Biochemist: What surface does this 70-residue minibinder cover on its target, a FAR1 domain-containing protein from Purpureocillium?

The target is: MSITQTAYPSLEAAKAAANDMAKTQGFALATRTSKMDGAGVVKYLILRCSKAGQFRQDPNVLSTHETKRRCRKTSQKTGCKLTVITSYNGALNKWLVRMPSGSGHNHALLPPQAHTKYRIEAVTARLGDIVALYNDGIALVDIAARLRAAAAPDDDIATITSQDVRNARSRHRRDEEMAYTP

The starting binder is: SLHMRVMNTLRRIEALGNRVLYRHDGYEAPLTFLRVEIDEDGDAWFIFQDDDGDYWSIELDMAIATLDQQ

Predicted structure:
């Protein structure tokens, strides 16, 4: 059933359906616009393709280390116009999803493993296991290898690297430090 | 630079008296600019309030597109 023909019981359900559609088709979504009431309750949300927006080249790129420059080139924006609009309908007490006409991609679609968003999500979902293994003294490369070995071939975790694991652990430490702040 | 894009966008908003017409896919709302917020990831959000008192958070590229439509 199309996400535009379904009424969802929550924002989370509508967002999950939109993100699942994007993942299946080979792209990622990010927030463009949100509308909320005075209590901070979101009532309207526009999601856009992660490649929306204009390509920007740092004028100082020639002075940057070559490895760093290559990484920046591989994550460039294309001006993609695809959007997904989610809104709360008070009469139905449901969330509705709409996709504007002309929301076509202007770039290649890639499997989920090629998108940083989905790799981050996959590693974050296993963060408890990663932290436990790290605290047991297991090297990050071996942690990544264990997660890959346990994965089905089409699982998002099947292509993770030790760097993905390192980044997730670093983010976890920052979050713990922020939460402890007096 | 992100800083320059944000400052240029603020200048354009101020030139319109901090009042813009948001327009996307047939949805229109007059909005009054309040402030810019930087989130934990370093992304800039333009915060507006509509005539019903609801708050709008709009990403930089959409703020620019909205101003281009004025």
């Amino acid at each position: 059933m199309s996400i535009t023909q379904t009424a969802y019981p929550s924002l989370e359900a509508a967002k999950a359906a939109a993100n699942d559609m994007a993942k299946t088709q080979g792209f990622a979504l990010a927030t463009r616009t949100s509308k909320m009431d005075g209590a901070g309750v979101v009532k309207y949300l526009i999601l856009r393709c992660s490649k929306a927006g204009q390509f920007r080249q740092d004028p100082n790129v020639l002075s940057t280390h070559e490895t760093k420059r290559r990484c920046r080139k591989t994550s460039q924006k294309t001006g993609c116009k695809l959007t997904v609009i989610t809104s709360y309908n008070g009469a139905l007490n449901k969330w509705l999803v709409r996709m504007p006409s002309g929301s076509g991609h202007n770039h290649a679609l890639l499997p989920p493993q090629a998108h940083t968003k989905y790799r981050i999500e996959a590693v974050t979902a296993r963060l408890g296991d990663i932290v436990a293994l790290y605290n047991d003294g297991i090297a990050l490369v071996d942690i990544a290898a264990r997660l890959r070995a346990a994965a089905a071939p089409d699982d998002d975790i099947a292509t993770i690297t030790s760097q993905d694991v390192r980044n997730a652990r670093s983010r976890h430490r920052r979050d713990e430090e922020m939460a402890y702040t007096p | 630079s992100l800083h320059m894009r944000v400052m240029n966008t603020l200048r354009r908003i101020e030139a319109l008296g901090n009042r813009v017409l948001y327009r996307h896919d047939g949805y229109e709302a007059p909005l009054t600019f309040l402030r810019v917020e930087i989130d934990e990831d370093g992304d800039a959000w333009f915060i507006f309030q509509d005539d019903d008192g609801d708050y709008w958070s709009i990403e930089l590229d959409m703020a620019i597109a909205t101003l281009d439509q004025q």

Structural biologist: It covers the edge and face of a positively charged sheet. Binder Y55, S57 and E59 form backbone hydrogen bonds with target M36, S34 and R32, pairing two strands. Alongside, target T33, Y44, I46 and I85 offer a packing surface amid basic R32, K35, R48 and R98. All the structures and binding effects here are computed, not measured.

Biochemist: What do the binder edits M4R, Y27E and M62D do?

Structural biologist: M4 has no steady contact, Y27 rests on target Y44, and M62, in the second helix, lies against target R32. The variant is predicted to bind better and becomes the running best. D62 forms salt bridges with target R32 and R48, and binder D61 gains one with target K77. Neither R4 nor E27 holds a contact, so charge pairing is the likeliest reason, though no edit is isolated.

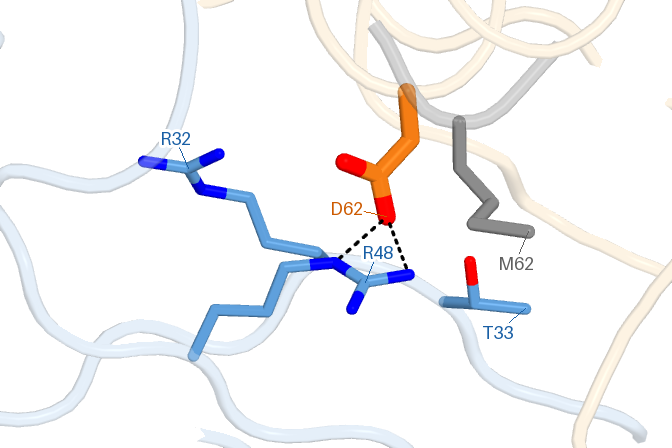
M62D beside target R32, T33 and R48, with the old side chain gray, the new one orange and target residues blue. These views use one predicted model apiece and draw its polar contacts as dashes; a bond that most other predictions lack is treated as absent in the text.

Biochemist: What about Y55I and I58Y?

Structural biologist: Both sit in the pairing strand, where Y55 bonds to the backbone of target M36 and I58 grazes target R32 and T33. Predicted affinity falls sharply. No reliable pose emerges, so contacts cannot explain the loss.

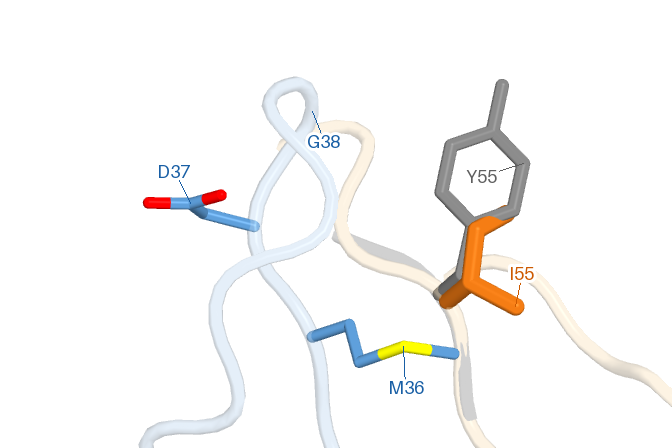
Y55I, laid onto the earlier pose, near target M36, D37 and G38.

Biochemist: And R5V, Y22H and D61G?

Structural biologist: R5, in the first helix, meets the like-charged target R56. Y22, in the first strand, hydrogen-bonds to target T33, and D61 pairs with target K77. The variant ranks about the same. All three contacts go, so either they matter little or relief from repulsion offsets the losses.

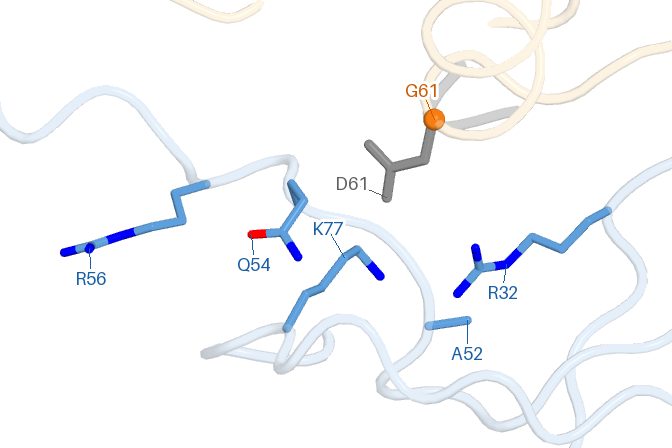
D61G with target R32, R56 and K77.

Biochemist: How do Y22A and E59D fare?

Structural biologist: Y22 touches target T33, while E59 holds target R32 by both backbone and charge. The predicted effect is negative. A22 loses its contact, whereas D59 keeps both links. The missing ring or the shorter acid's geometry could be responsible.

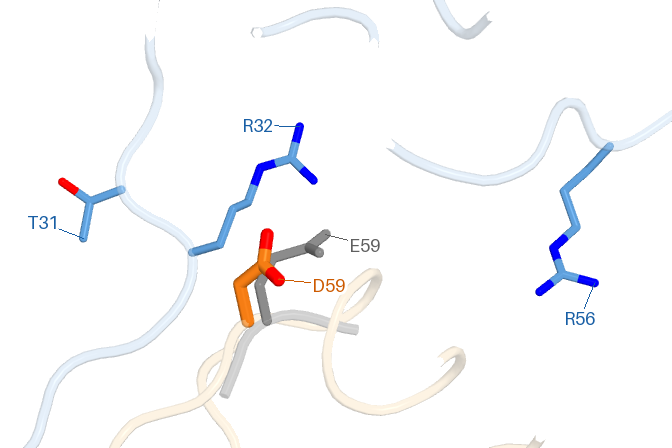
E59D beside target T31, R32 and R56.

Biochemist: What happens with E40N, D43N and D54K?

Structural biologist: Only D54, in the pairing strand, has steady contacts, touching target D37 and forming a salt bridge with target K35. This variant ranks lower. K54 loses the bridge, and all three edits remove negative charge, which probably suits this basic surface poorly.

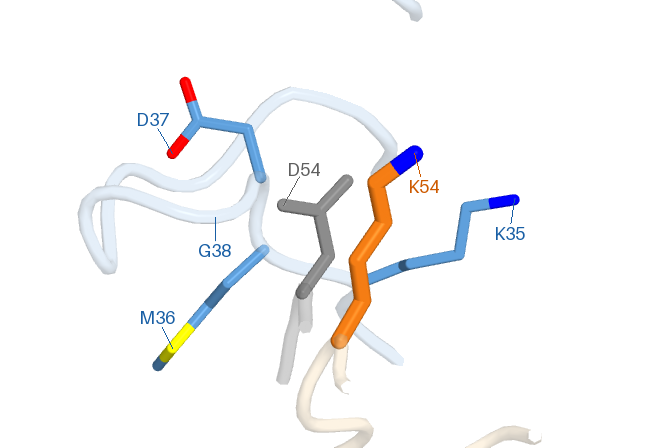
D54K with target K35, M36 and D37.

Biochemist: What of R4M, Y22F and W56F?

Structural biologist: R4 has no partner, Y22 bonds to target T33, and W56, in the pairing strand, spans target T33, K35 and Y44. Predicted affinity holds level. F22 still leans on target T33, suggesting the hydroxyl is dispensable, while the smaller F56 keeps only target K35. New contacts elsewhere may compensate.

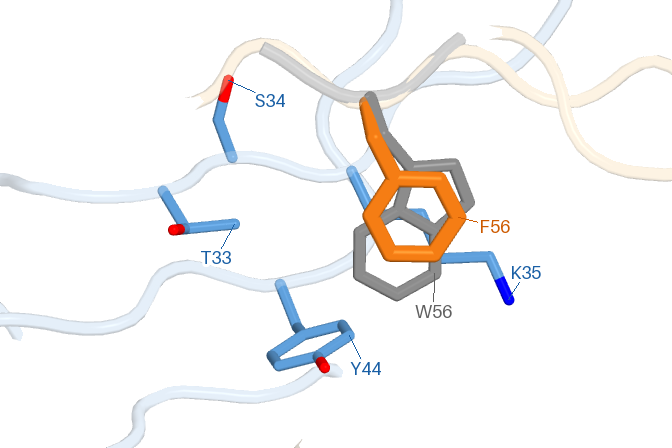
W56F beside target T33, K35 and Y44.

Biochemist: And R5E with D61E?

Structural biologist: R5 lies against target R56, and D61 pairs with target K77. The predicted effect is neutral. E5 only brushes target R56, while E61 moves its salt bridge to that arginine and bonds to the backbone of target Q54. It looks like an even trade.

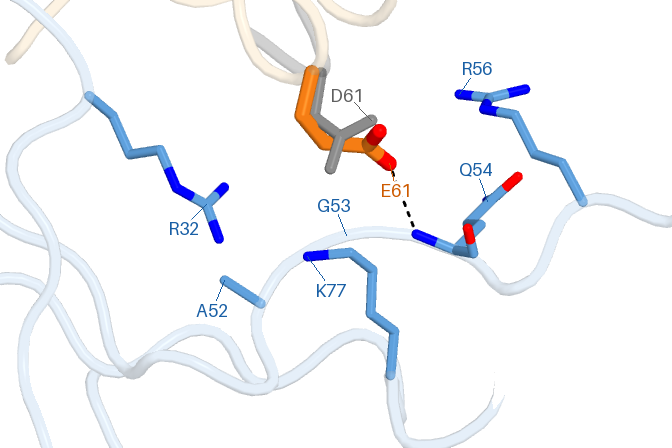
D61E among target G53, Q54, R56 and K77.

Biochemist: What do D25N and Y55N do?

Structural biologist: D25, in a loop, touches target I85 and pairs with target R98, while Y55 bonds to target M36. The variant is predicted to bind worse. N55 keeps the backbone bond, but neutral N25 loses the salt bridge. That is a plausible cause, though binder Y22 and H24 also lose hydrogen bonds.

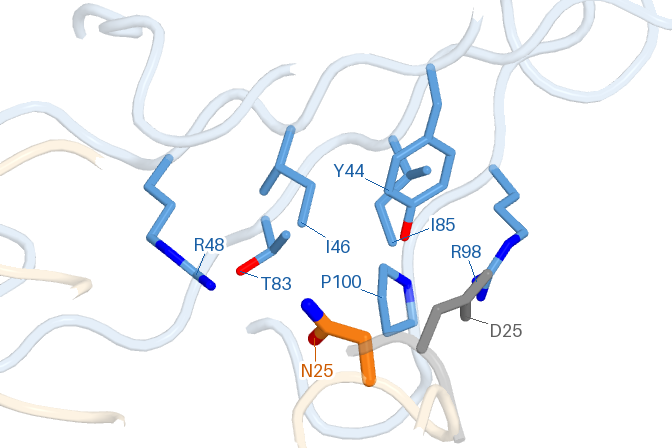
D25N near target I85, R98 and P100.

Biochemist: How about L2R and D61R?

Structural biologist: L2, in the first helix, has no lasting contact, and D61 pairs with target K77. Predicted affinity falls. R61 puts a positive charge near target R32 and K77. Since the variant with glycine there holds level, repulsion seems likelier to matter than the missing bridge.

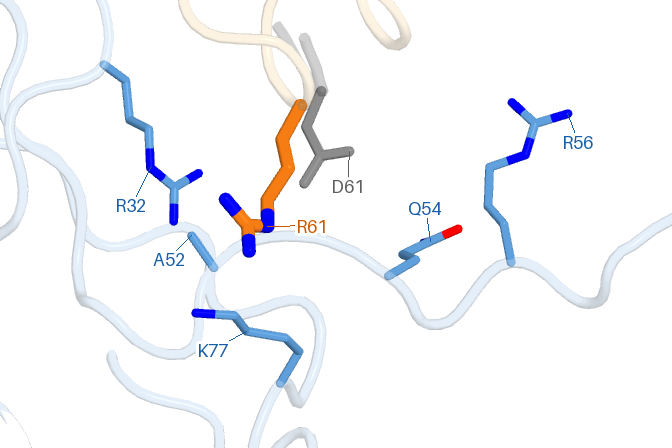
D61R with target R32, R56 and K77.

Biochemist: And Y22D, D25N and D43E?

Structural biologist: Y22 contacts target T33, D25 contacts target I85 and R98, and D43 has no partner. The variant ranks lower. D22 and E43 hold no contact, and N25 merely skims the surface. Losing the ring and the loop's salt bridge may outweigh a new bridge from binder D50 to target K35.

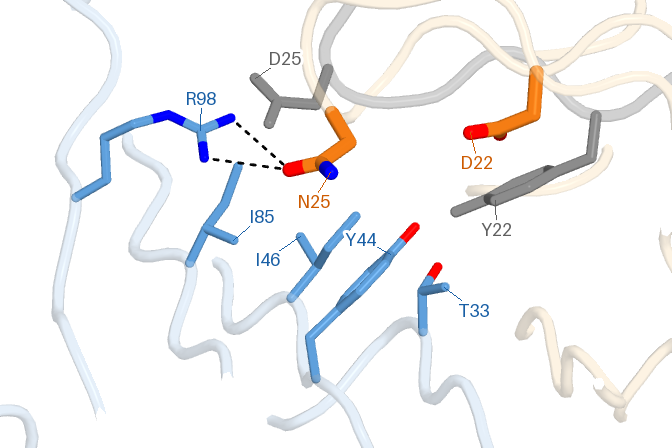
D25N and Y22D with target T33, Y44, I85 and R98.

Biochemist: What about Y22D with W56D?

Structural biologist: Between them, the two rings cover target T33, K35 and Y44. This variant is predicted to bind far worse. There is no dependable pose to inspect, but acids presumably cannot replace aromatic packing, even on a basic target.

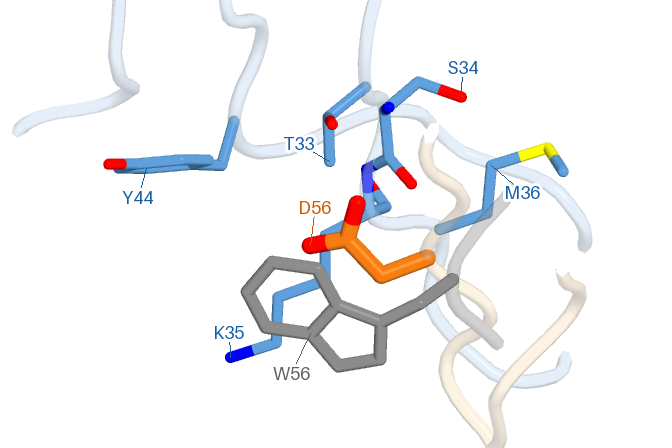
W56D, laid onto the earlier pose, near target T33, K35 and Y44.

Biochemist: How do D43W and E59D turn out?

Structural biologist: D43, in the third strand, has no steady contact, and E59 grips target R32. The predicted effect is strongly negative. W43 finds no partner and D59 keeps its links, but binder D62 loses its bridge to target R32. Both E59D variants do worse, hinting that length matters, yet the contacts hardly explain so large a drop.

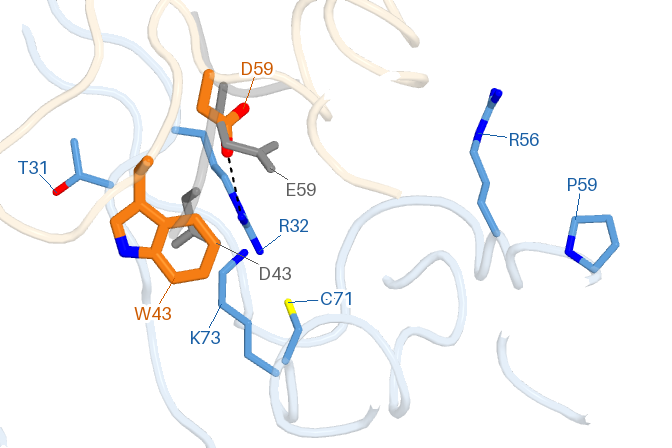
E59D and D43W with target T31, R32, R56 and K73.

Biochemist: What of D61R and D62Y?

Structural biologist: D61 pairs with target K77, and D62 with target R32 and R48. The variant ranks far lower. Y62 touches both arginines without balancing their charge, R61 sits near target R48, and binder E59 loses its salt bridge too. Dismantling this acidic cluster is the probable cause.

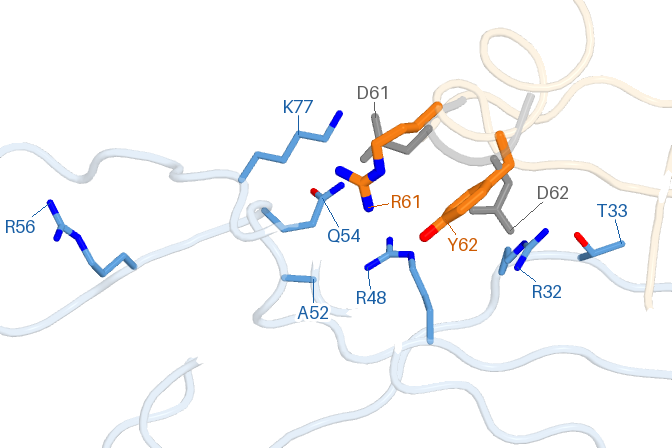
D62Y and D61R beside target R32, R48 and K77.

Biochemist: And S57R with A65E?

Structural biologist: S57 bonds to the backbone of target S34, while A65, in the second helix, has no partner. Predicted affinity rises, making this the running best. R57 keeps the backbone bond and lays its long side chain against target M36, and E65 forms salt bridges with target R48 and K81. Either addition, or both, could explain the gain.

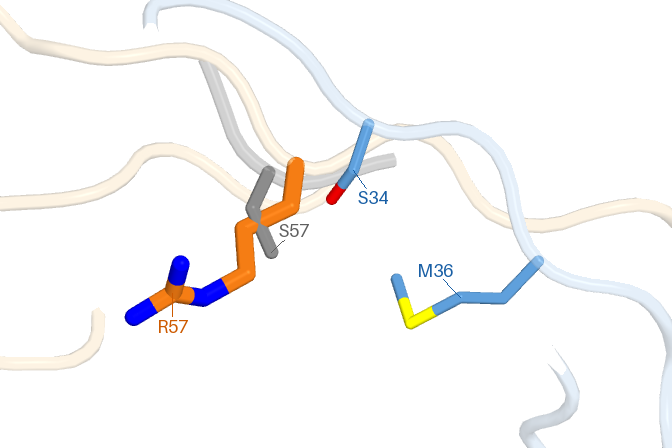
S57R beside target S34 and M36.

Biochemist: What do L2R and Y22F do?

Structural biologist: L2 has no steady contact, and Y22 both touches and hydrogen-bonds to target T33. The variant ranks higher and becomes the running best. F22 gives up the hydrogen bond but rests on target T33 and I46, and R2 holds no contact. A nonpolar ring plausibly suits that patch. Still, each edit appears earlier in a variant that does not improve, so the accompanying residues seem to matter.

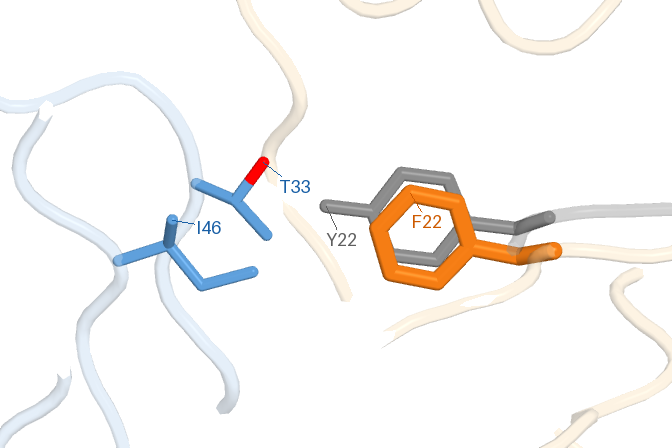
Y22F with target T33 and I46.

Biochemist: How about W45L and I58S?

Structural biologist: W45, in the third strand, lies against target R32, and I58 only grazes target R32 and T33. Predicted affinity falls steeply. S58 gains a hydrogen bond to target T33, but L45 loses contact and binder D62 loses its bridge to target R32. The larger hydrophobic residues may shape the binder around that arginine.

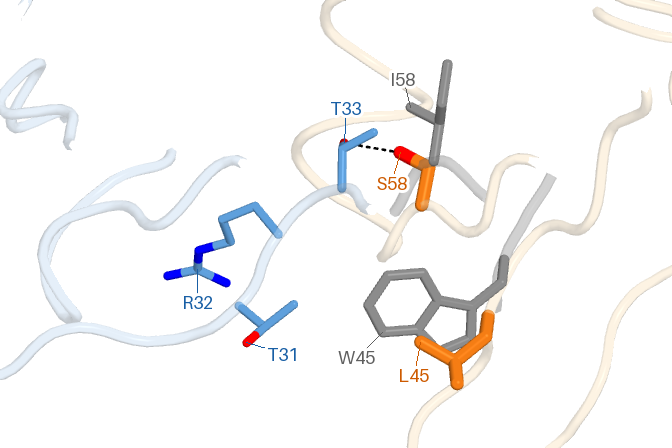
I58S and W45L near target T31, R32 and T33.

Biochemist: What happens with W56F, R57S and D62E?

Structural biologist: W56 covers target T33, K35 and Y44, R57 touches target M36, and D62 bridges target R32 and R48. The predicted effect is negative. F56 lets go of target T33, S57 no longer reaches target M36, and E62 bridges only target R48. These losses may add up.

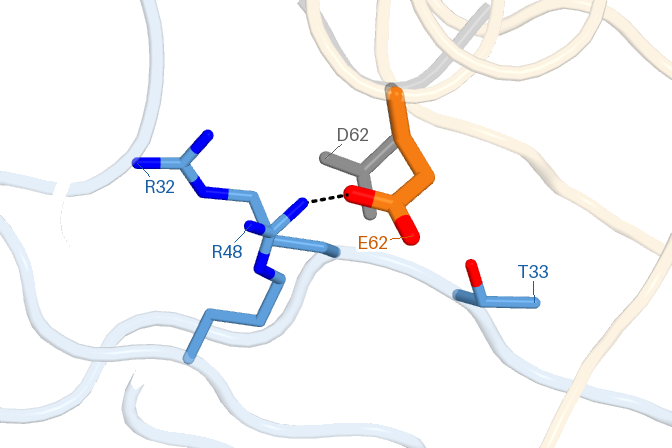
D62E beside target R32, T33 and R48.

Biochemist: And H24E, R57S and D62E?

Structural biologist: H24, in the first strand, hydrogen-bonds to target Y44, and R57 and D62 start with the contacts just described. The ranking is essentially unchanged, so the running best stays. S57 and E62 shed the same links again, while E24 touches target I46 and I85 and pairs with target R48, which binder E65 releases. The new acid, or keeping W56, may explain the difference from the previous variant.

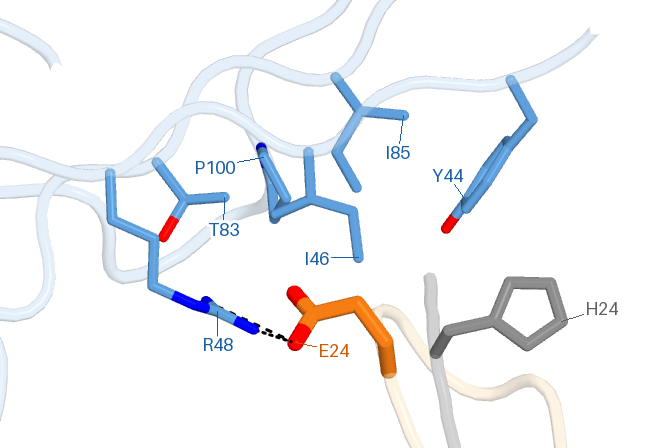
H24E among target Y44, I46, R48 and I85.

Biochemist: Which design comes out best overall?

Structural biologist: The one carrying L2R, M4R, Y22F, Y27E, S57R, M62D and A65E. It is predicted to bind far better than the start, with a confidently modelled interface.

Its sequence is: SRHRRVMNTLRRIEALGNRVLFRHDGEEAPLTFLRVEIDEDGDAWFIFQDDDGDYWRIELDDAIETLDQQ

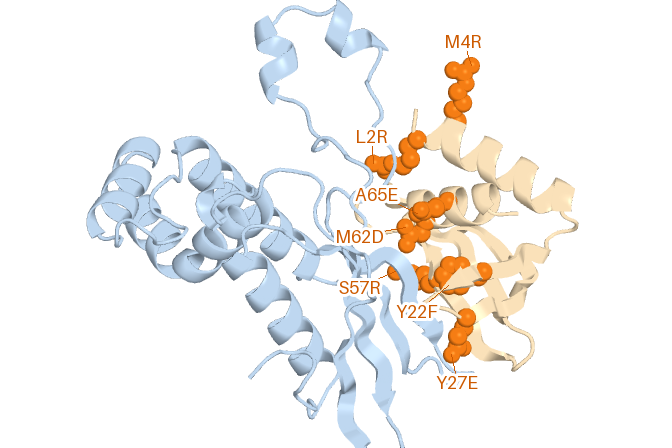
The final complex, with the target pale blue, the binder pale orange and side chains that differ from the start as orange spheres.

Biochemist: So what does this target want from a binder?

Structural biologist: The predictions favor a strand paired to the target's edge through binder positions 55, 57 and 59, surrounded by well-placed acids. Binder E59, D62 and E65 meet target R32, R48 and K81, while binder D25 and D54 meet target R98 and K35. Length seems to count, with glutamate preferred at 59 and aspartate bridging both arginines from 62.

For packing, they favor aromatic rings at binder 22, 45 and 56, isoleucine at 58, tyrosine at 55 and perhaps a long side chain at 57. Binder 24 appears to accept histidine or glutamate, and 61 an acid or glycine. They argue against positive charge at binder 54 or 61, neutralizing 25 or 62, and trading the rings for small or acidic residues. Because every variant combines edits, each of these preferences remains an inference.